Substitutions in a minibinder against a phage NADAR protein

The target was a NADAR domain-containing protein from an unclassified member of the Caudoviricetes, the tailed phages. The sequence used may represent a single domain.

Target sequence: MEMLALNLRLDKSVVYGFRGRYGFLSNMARLDNPIVLKDPDGNDVKFPTVEHFFQAVKSEDWDDRKYVAAIKTPGEAKKWVYANVATRDDWDDIQIGVMYHGLKWKFSENNPTILEKAKKLKGMTLLEANMWGDHYWGVNHLTGDGENVLGRLIMKRLREIL

The starting design was a helical minibinder of 81 residues: MNKEFLKYTIKKFEEALKNIDKFEDYADKVFDLAVYVLIQAGNKEFTEIFKDKFKYGEMNEETFRDYLKKAIKALKKILAQ

The two are predicted to dock like this:
Amino acid sequence: MEMLALNLRLDKSVVYGFRGRYGFLSNMARLDNPIVLKDPDGNDVKFPTVEHFFQAVKSEDWDDRKYVAAIKTPGEAKKWVYANVATRDDWDDIQIGVMYHGLKWKFSENNPTILEKAKKLKGMTLLEANMWGDHYWGVNHLTGDGENVLGRLIMKRLREIL
Amino acid sequence: MNKEFLKYTIKKFEEALKNIDKFEDYADKVFDLAVYVLIQAGNKEFTEIFKDKFKYGEMNEETFRDYLKKAIKALKKILAQ
């Protein structure tokens, strides 16, 4: 178990965790240009990170979404949504699509700083190894086990644009 | 939900249906538009159509045609409200 994680961390073709010089891969990374949704009146609602966007869409209420968009940090946005939003009934059915929508914006010419760093990762395996137990979106940092859905979506996007 | 966006989405789905033999060229745009519809507001019928065909990458011409026909019908109901 621990040996797999050690081997992945030493593999030069593997990014093991989205931190440090790989922090731009994290959903917490600030975007050069925010993700934009149009509200029912046609006004822009701008999300400074993928995490802000992802958390906001858990609510169908545009007042909640606008409030989340204005929260300073993605961590505070996540906490506020956890405490104040009853997650929409269809979330489990749409969350992968919602994530990929945000990632297509993030890894595009709209975010040239991020895109330039991402070009250097062509052909690499990207693992969202985390210490907080998210084995669906990422992998267990100590074992290397998990679905790594976030890493898989990022790799899918990079294959489309590089 | 913005009616101009719904009309645009329906038009793009119909375009994909007319070009079903090239479905792979249309699939990403069709599913991205479908996701954006669901982001705007929930709709039970549309969600059921979406999740039945969420097996992106396993879609073939026959299943994509079936998806488009069902989705267009559901979107037209939403537009008519």

The site was mostly helical. The target's Asp93, Ile94, Ile96, Gly97, Val98, Tyr100, His101 and Lys104 ran along one stretch of helix, with Leu37, Phe53, Val57, Trp62 and Arg65 nearby. Loops supplied Glu60, Arg88, Asp89 and Asp90, and a helix near the C-terminus added Leu153, Lys156, Arg157 and Glu160.

All structures and binding effects here were computed, not measured, and may be mistaken. Each step altered the best design so far, called the reference, and was compared with it. The starting design was the first reference.

Step 1. K51N changed the binder's Lys51, in helix 3, which lay against the target's Asp93 and formed a salt bridge with it. For this variant, predicted binding deteriorated sharply. The binder could no longer be placed reliably on the target, so there were no new contacts to read. Asparagine is shorter than lysine and uncharged, and losing the salt bridge was the likely cause. The reference was kept.

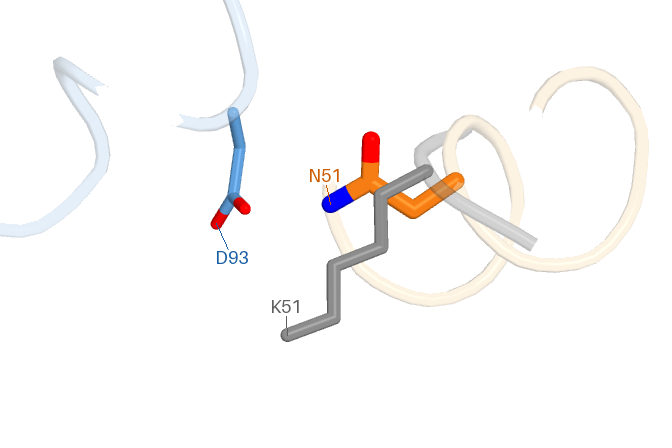
K51N beside the target's Asp93, with the old side chain in gray, the new one in orange and target residues in blue. These views use one predicted model apiece and draw its polar contacts as dashes; the description keeps to bonds found in a majority of the models.

Step 2. D28H replaced the binder's Asp28, in helix 2, whose negative charge sat near that of the target's Glu160. What it produced was essentially unaltered binding in the prediction. His28 only grazed Glu160, and the binder's Asp32 lost its hydrogen bond to the target's His101. Either the repulsion had been mild or its relief was offset by that loss. The substitution was not carried forward.

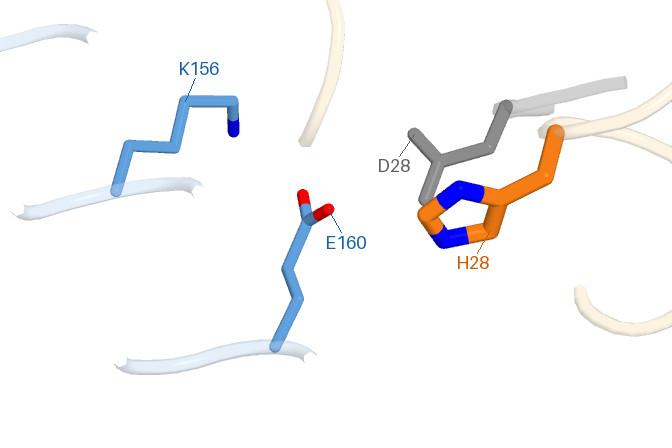
D28H with the target's Lys156 and Glu160.

Step 3. D32K reversed the charge of the binder's Asp32, in helix 2, which hydrogen-bonded to the target's His101 and made a salt bridge with Lys104. Here the substitution lowered predicted binding. Lys32 hardly reached His101, and the salt bridge was gone. The binder's Phe31 gained contact with the target's Tyr100 and Lys104, but its Ile39 and Phe54 lost touch with His101 and Ile96, respectively. A positive side chain was probably a poor partner for Lys104, and the reference stayed.

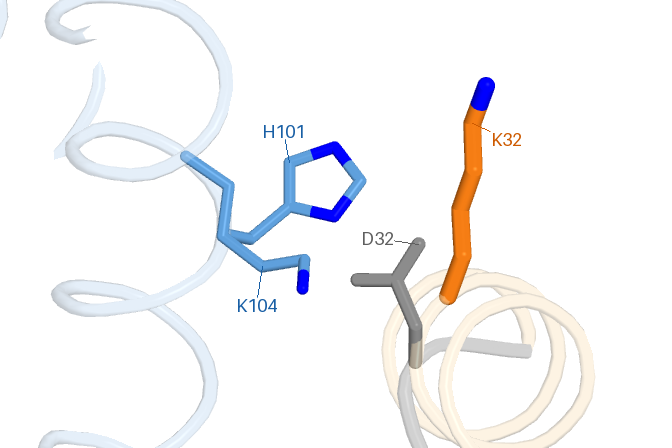
D32K with the target's His101 and Lys104.

Step 4. K51Y put an aromatic ring in place of the binder's Lys51, the salt-bridge partner of the target's Asp93. The takeaway was that computed binding deteriorated greatly. No dependable bound arrangement emerged. Tyrosine is large and can donate a hydrogen bond, but like asparagine it lacks a positive charge, which suggested that size and polarity could not substitute for the ion pair. The variant was dropped.

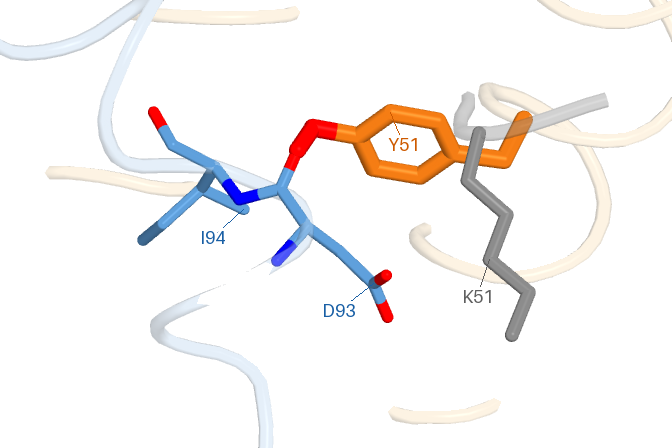
K51Y with the target's Asp93 and Ile94.

Step 5. K51S+F54L altered two residues of the binder's helix 3: Lys51, paired with the target's Asp93, and Phe54, which rested on Ile96. With this pair, the binder's modelled hold loosened. Ser51 still touched Asp93 but made no salt bridge, and Leu54 only brushed Ile96. Either loss could have contributed. Every replacement of Lys51 had removed the charge and fared worse, though the contacts did not explain why this variant suffered less. The reference was retained.

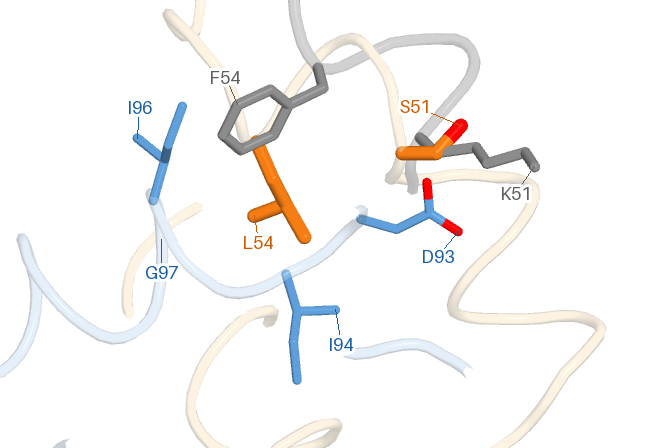
K51S+F54L with the target's Asp93, Ile94, Ile96 and Gly97.

Step 6. V35A+Y36W changed neighbors in the binder's helix 2. Val35 sat against the target's Gly97 and His101, while Tyr36 leaned on Leu37 and hydrogen-bonded to the backbone of Lys38. For this variant, binding was predicted to deteriorate severely. The binder's position became uncertain. Alanine may have left a gap over Gly97, which has no side chain to fill it, or tryptophan may have been too bulky. The effects could not be separated, and neither substitution was kept.

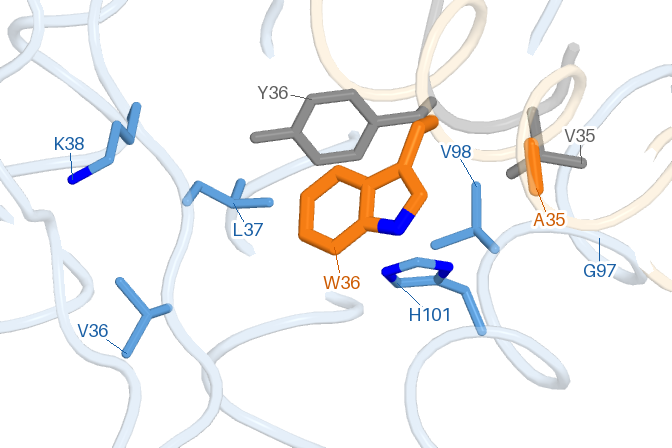
V35A+Y36W with the target's Leu37, Lys38, Gly97 and His101.

Step 7. L38N made a polar residue of the binder's Leu38, in helix 2, which contacted the target's Ile94 and used its backbone to hydrogen-bond to Arg88. The result was about the same predicted binding. Asn38 preserved both interactions. The backbone of the binder's Ile39 gained a bond to Arg88, while its Asp32 lost the bond to His101. A backbone bond does not require a particular side chain, which probably helped explain the tolerance. The reference stood.

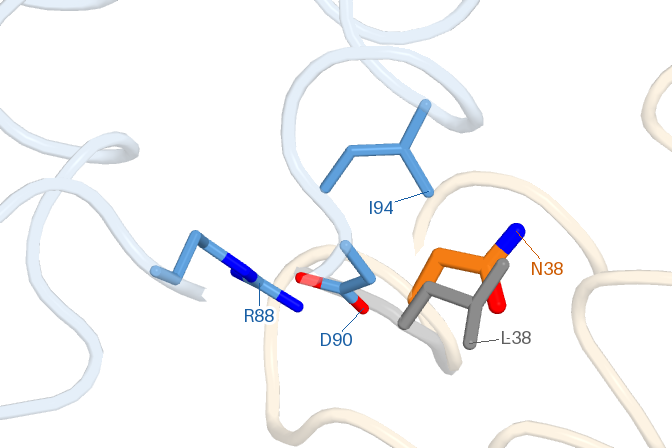
L38N with the target's Arg88, Asp90 and Ile94.

Step 8. I39E+T47N changed the binder's Ile39, in helix 2, and Thr47, in helix 3. Ile39 nestled among the target's Leu37, Phe53, Val57 and His101, with a backbone hydrogen bond to Arg65, and Thr47 touched Asp93. Here the pair lowered computed binding a great deal. No trustworthy complex was obtained. Burying a carboxylate among mostly nonpolar side chains is costly, making Glu39 the likelier cause, although T47N was never tested alone. Both were discarded.

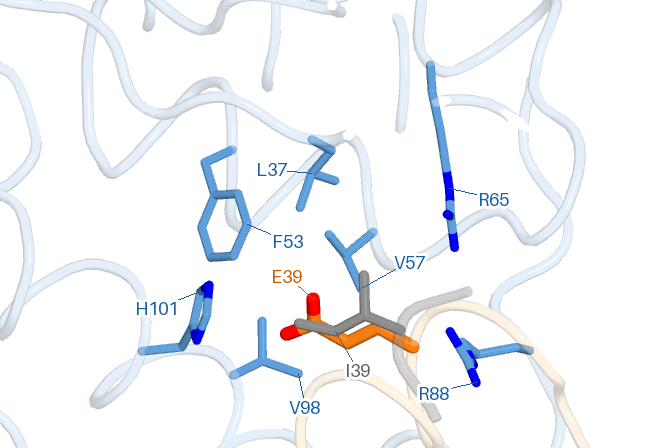
I39E, with the variant laid onto the earlier design's pose, among the target's Leu37, Phe53, Val57 and His101.

Step 9. G42K added a side chain at the binder's Gly42, a loop residue whose backbone hydrogen-bonded to the target's Glu60. The upshot was that predicted binding improved. Lys42 lay along Glu60 and Asp90 and formed salt bridges with Glu60 and Asp89, so a long, positive side chain appeared to suit this acidic patch. Elsewhere, the binder's Phe31 gained contact with Tyr100, His101 and Lys104, its Ile39 left Leu37 and His101, and its Gln40 lost a bond to the Lys38 backbone. This variant became the reference.

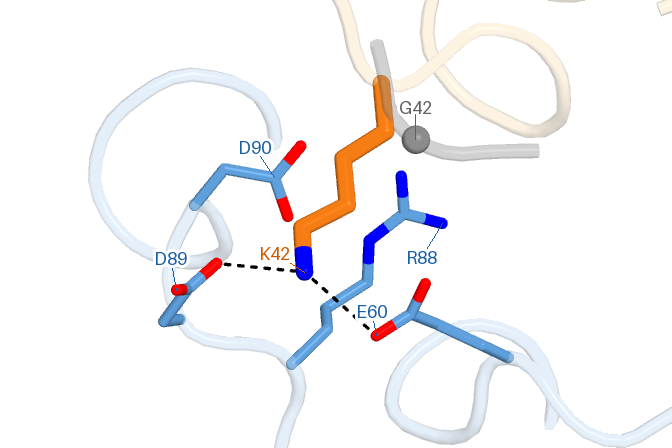
G42K with the target's Glu60, Arg88, Asp89 and Asp90.

Step 10. K42D reversed the charge of the binder's new Lys42, which bridged to the target's Glu60 and Asp89. With it, the predicted hold on the target loosened greatly. Asp42 still touched Asp90, but now placed a negative charge close to Glu60, Asp89 and Asp90. The order at this position, lysine ahead of glycine and aspartate far behind lysine, pointed to charge as the deciding property. Lys42 stayed.

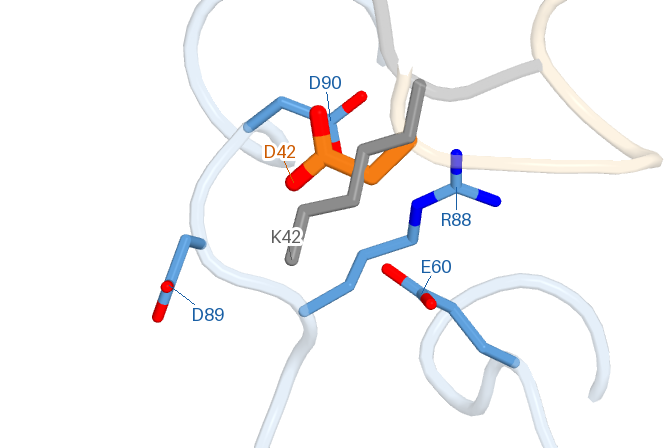
K42D with the target's Glu60, Arg88, Asp89 and Asp90.

Step 11. I39S+Q40N shortened adjacent side chains in the binder's helix 2. In the reference, Ile39 contacted the target's Phe53 and Val57 and made a backbone hydrogen bond to Arg88, while Gln40 rested on Trp62. For this variant, modelled binding deteriorated steeply. It yielded no reliable placement. A small, polar serine would leave the hydrophobic patch unfilled, a reading consistent with step 8, but this step alone could not divide the effect between the substitutions. The reference was unchanged.

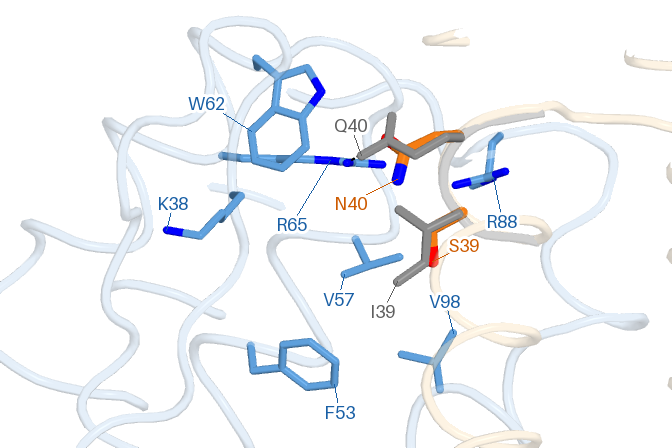
I39S+Q40N with the target's Phe53, Val57, Trp62 and Arg88.

Step 12. F31H+Y36I replaced two aromatic residues in the binder's helix 2. Phe31 lay across the target's Gly97, Tyr100, His101 and Lys104, and Tyr36 touched Leu37 and hydrogen-bonded to the Lys38 backbone. What the pair produced was much tighter predicted binding.

His31 kept the ring's contacts and added a hydrogen bond to Lys104, whereas Ile36 only skimmed Leu37 and His101. The binder's Asp28 exchanged a salt bridge with Lys104 for one with Arg157, its Ile39 reached Val98, and its Gln40 regained the bond to the Lys38 backbone. A polar ring may have suited this partly polar surface, and a smaller residue 36 may have let the helix settle, but neither substitution was isolated. Both entered the new reference.

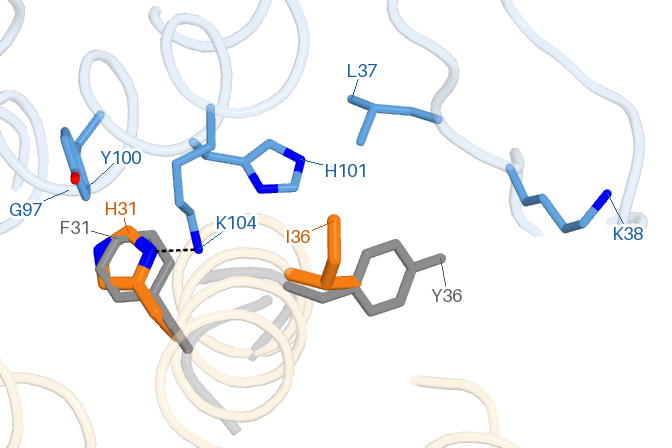
F31H+Y36I with the target's Leu37, Lys38, Gly97, Tyr100, His101 and Lys104.

Step 13. F50S removed the ring of the binder's Phe50, in helix 3, which in this reference covered the target's Gly97. Here the substitution lowered the expected binding. Ser50 made no lasting contact with the target, and the binder's His31 also came away from Gly97, although its Asp28 recovered the salt bridge with Lys104. A glycine leaves a hollow on a helix surface, and serine was probably too small to fill it. Phe50 was retained.

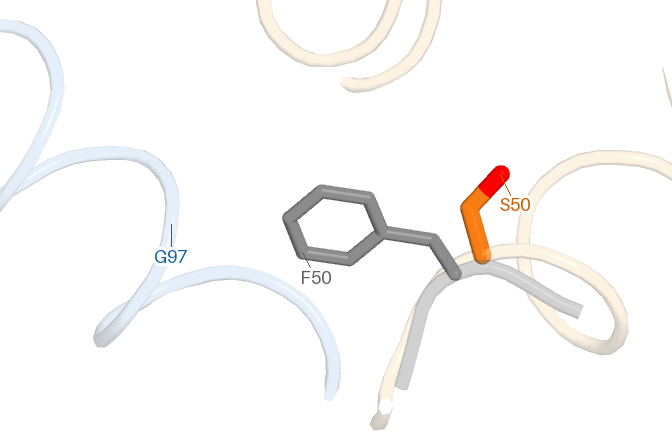
F50S with the target's Gly97.

Step 14. Q40N, now on its own, shortened the binder's Gln40, which touched the target's Trp62 and hydrogen-bonded to the Lys38 backbone. The takeaway was that computed binding improved. Asn40 gave up those contacts and hydrogen-bonded to Arg65, perhaps because the shorter amide was better placed for that partner. This also implicated I39S in step 11, although the reference had changed in between. The variant became the reference.

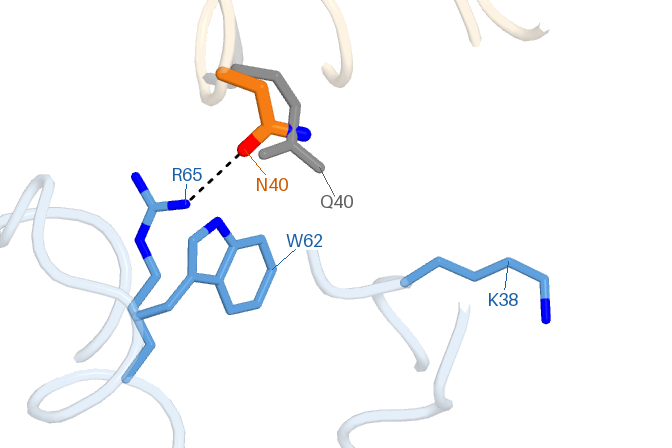
Q40N with the target's Lys38, Trp62 and Arg65.

Step 15. E58M changed the binder's Glu58, a loop residue with no persistent target contact. With it, the predicted hold was essentially unchanged. Met58 likewise found no regular partner, so the position probably contributed little to the interface. The substitution was not adopted.

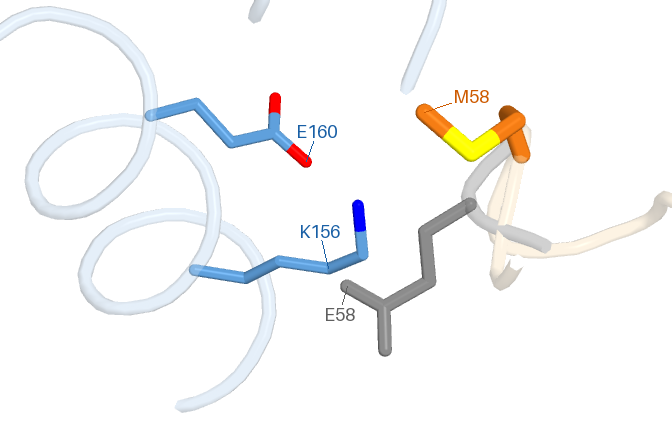
E58M with the target's Lys156 and Glu160.

Step 16. Y56D replaced the binder's Tyr56, a loop residue lying against the target's Ile96, Leu153 and Lys156. For this variant, binding was predicted to deteriorate. Asp56 kept no stable contact, even with the oppositely charged Lys156. The tyrosine ring had probably been useful for covering nonpolar surface, which a short carboxylate could not do. The reference was kept.

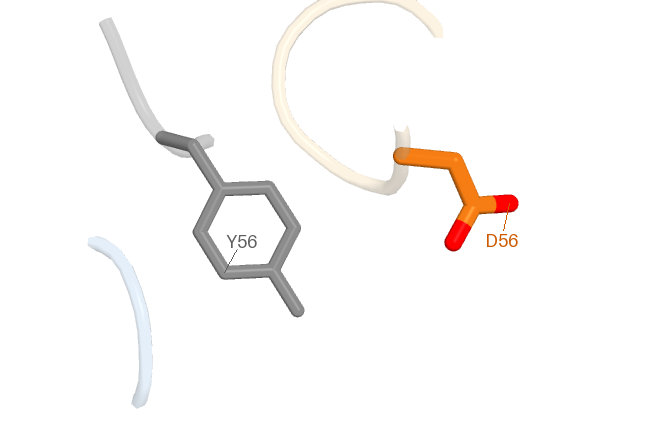
Y56D, with the old binder laid onto the new pose and no target residue close enough to be drawn.

The best design overall came from step 14 and carried F31H+Y36I+Q40N+G42K. Its interface was modelled with confidence, and its predicted binding was far better than that of the starting design.

Final sequence: MNKEFLKYTIKKFEEALKNIDKFEDYADKVHDLAVIVLINAKNKEFTEIFKDKFKYGEMNEETFRDYLKKAIKALKKILAQ

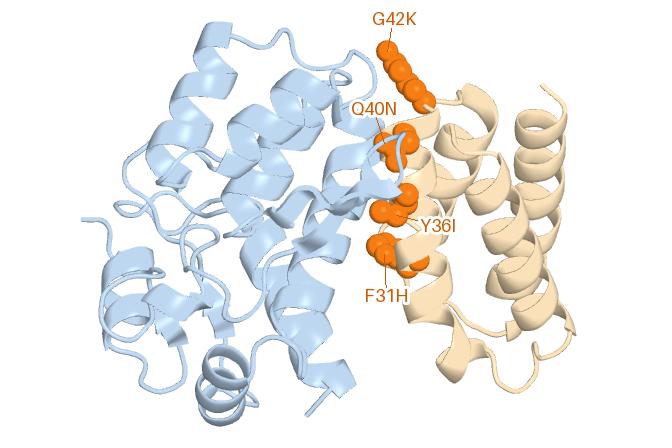
The whole final complex, with the target in pale blue, the binder in pale orange and the side chains that differ from the start as orange spheres.

For this target, the predictions favored a hydrophobic center flanked by matched charges. At the center, the binder's Ile39 met the target's Phe53, Val57 and Val98, and its Val35 and Phe50 covered Gly97, while its Tyr56 extended the packing to Ile96 and Leu153. The evidence for keeping bulk was direct at positions 50 and 56, but came only from paired substitutions at 35 and 39.

Around that center, the predictions favored lysine at binder position 42 for the target's Glu60 and Asp89, lysine at 51 for Asp93, aspartate at 32 for His101 and Lys104, and asparagine at 40 for Arg65. Histidine at 31 and isoleucine at 36 were favored as a pair. Binder positions 28, 38 and 58 tolerated the one substitution tried at each. The changes to avoid, on these predictions, were an acid at 42, a lysine at 32, loss of the positive charge at 51, and small or charged replacements for the residues covering the target's hydrophobic surface.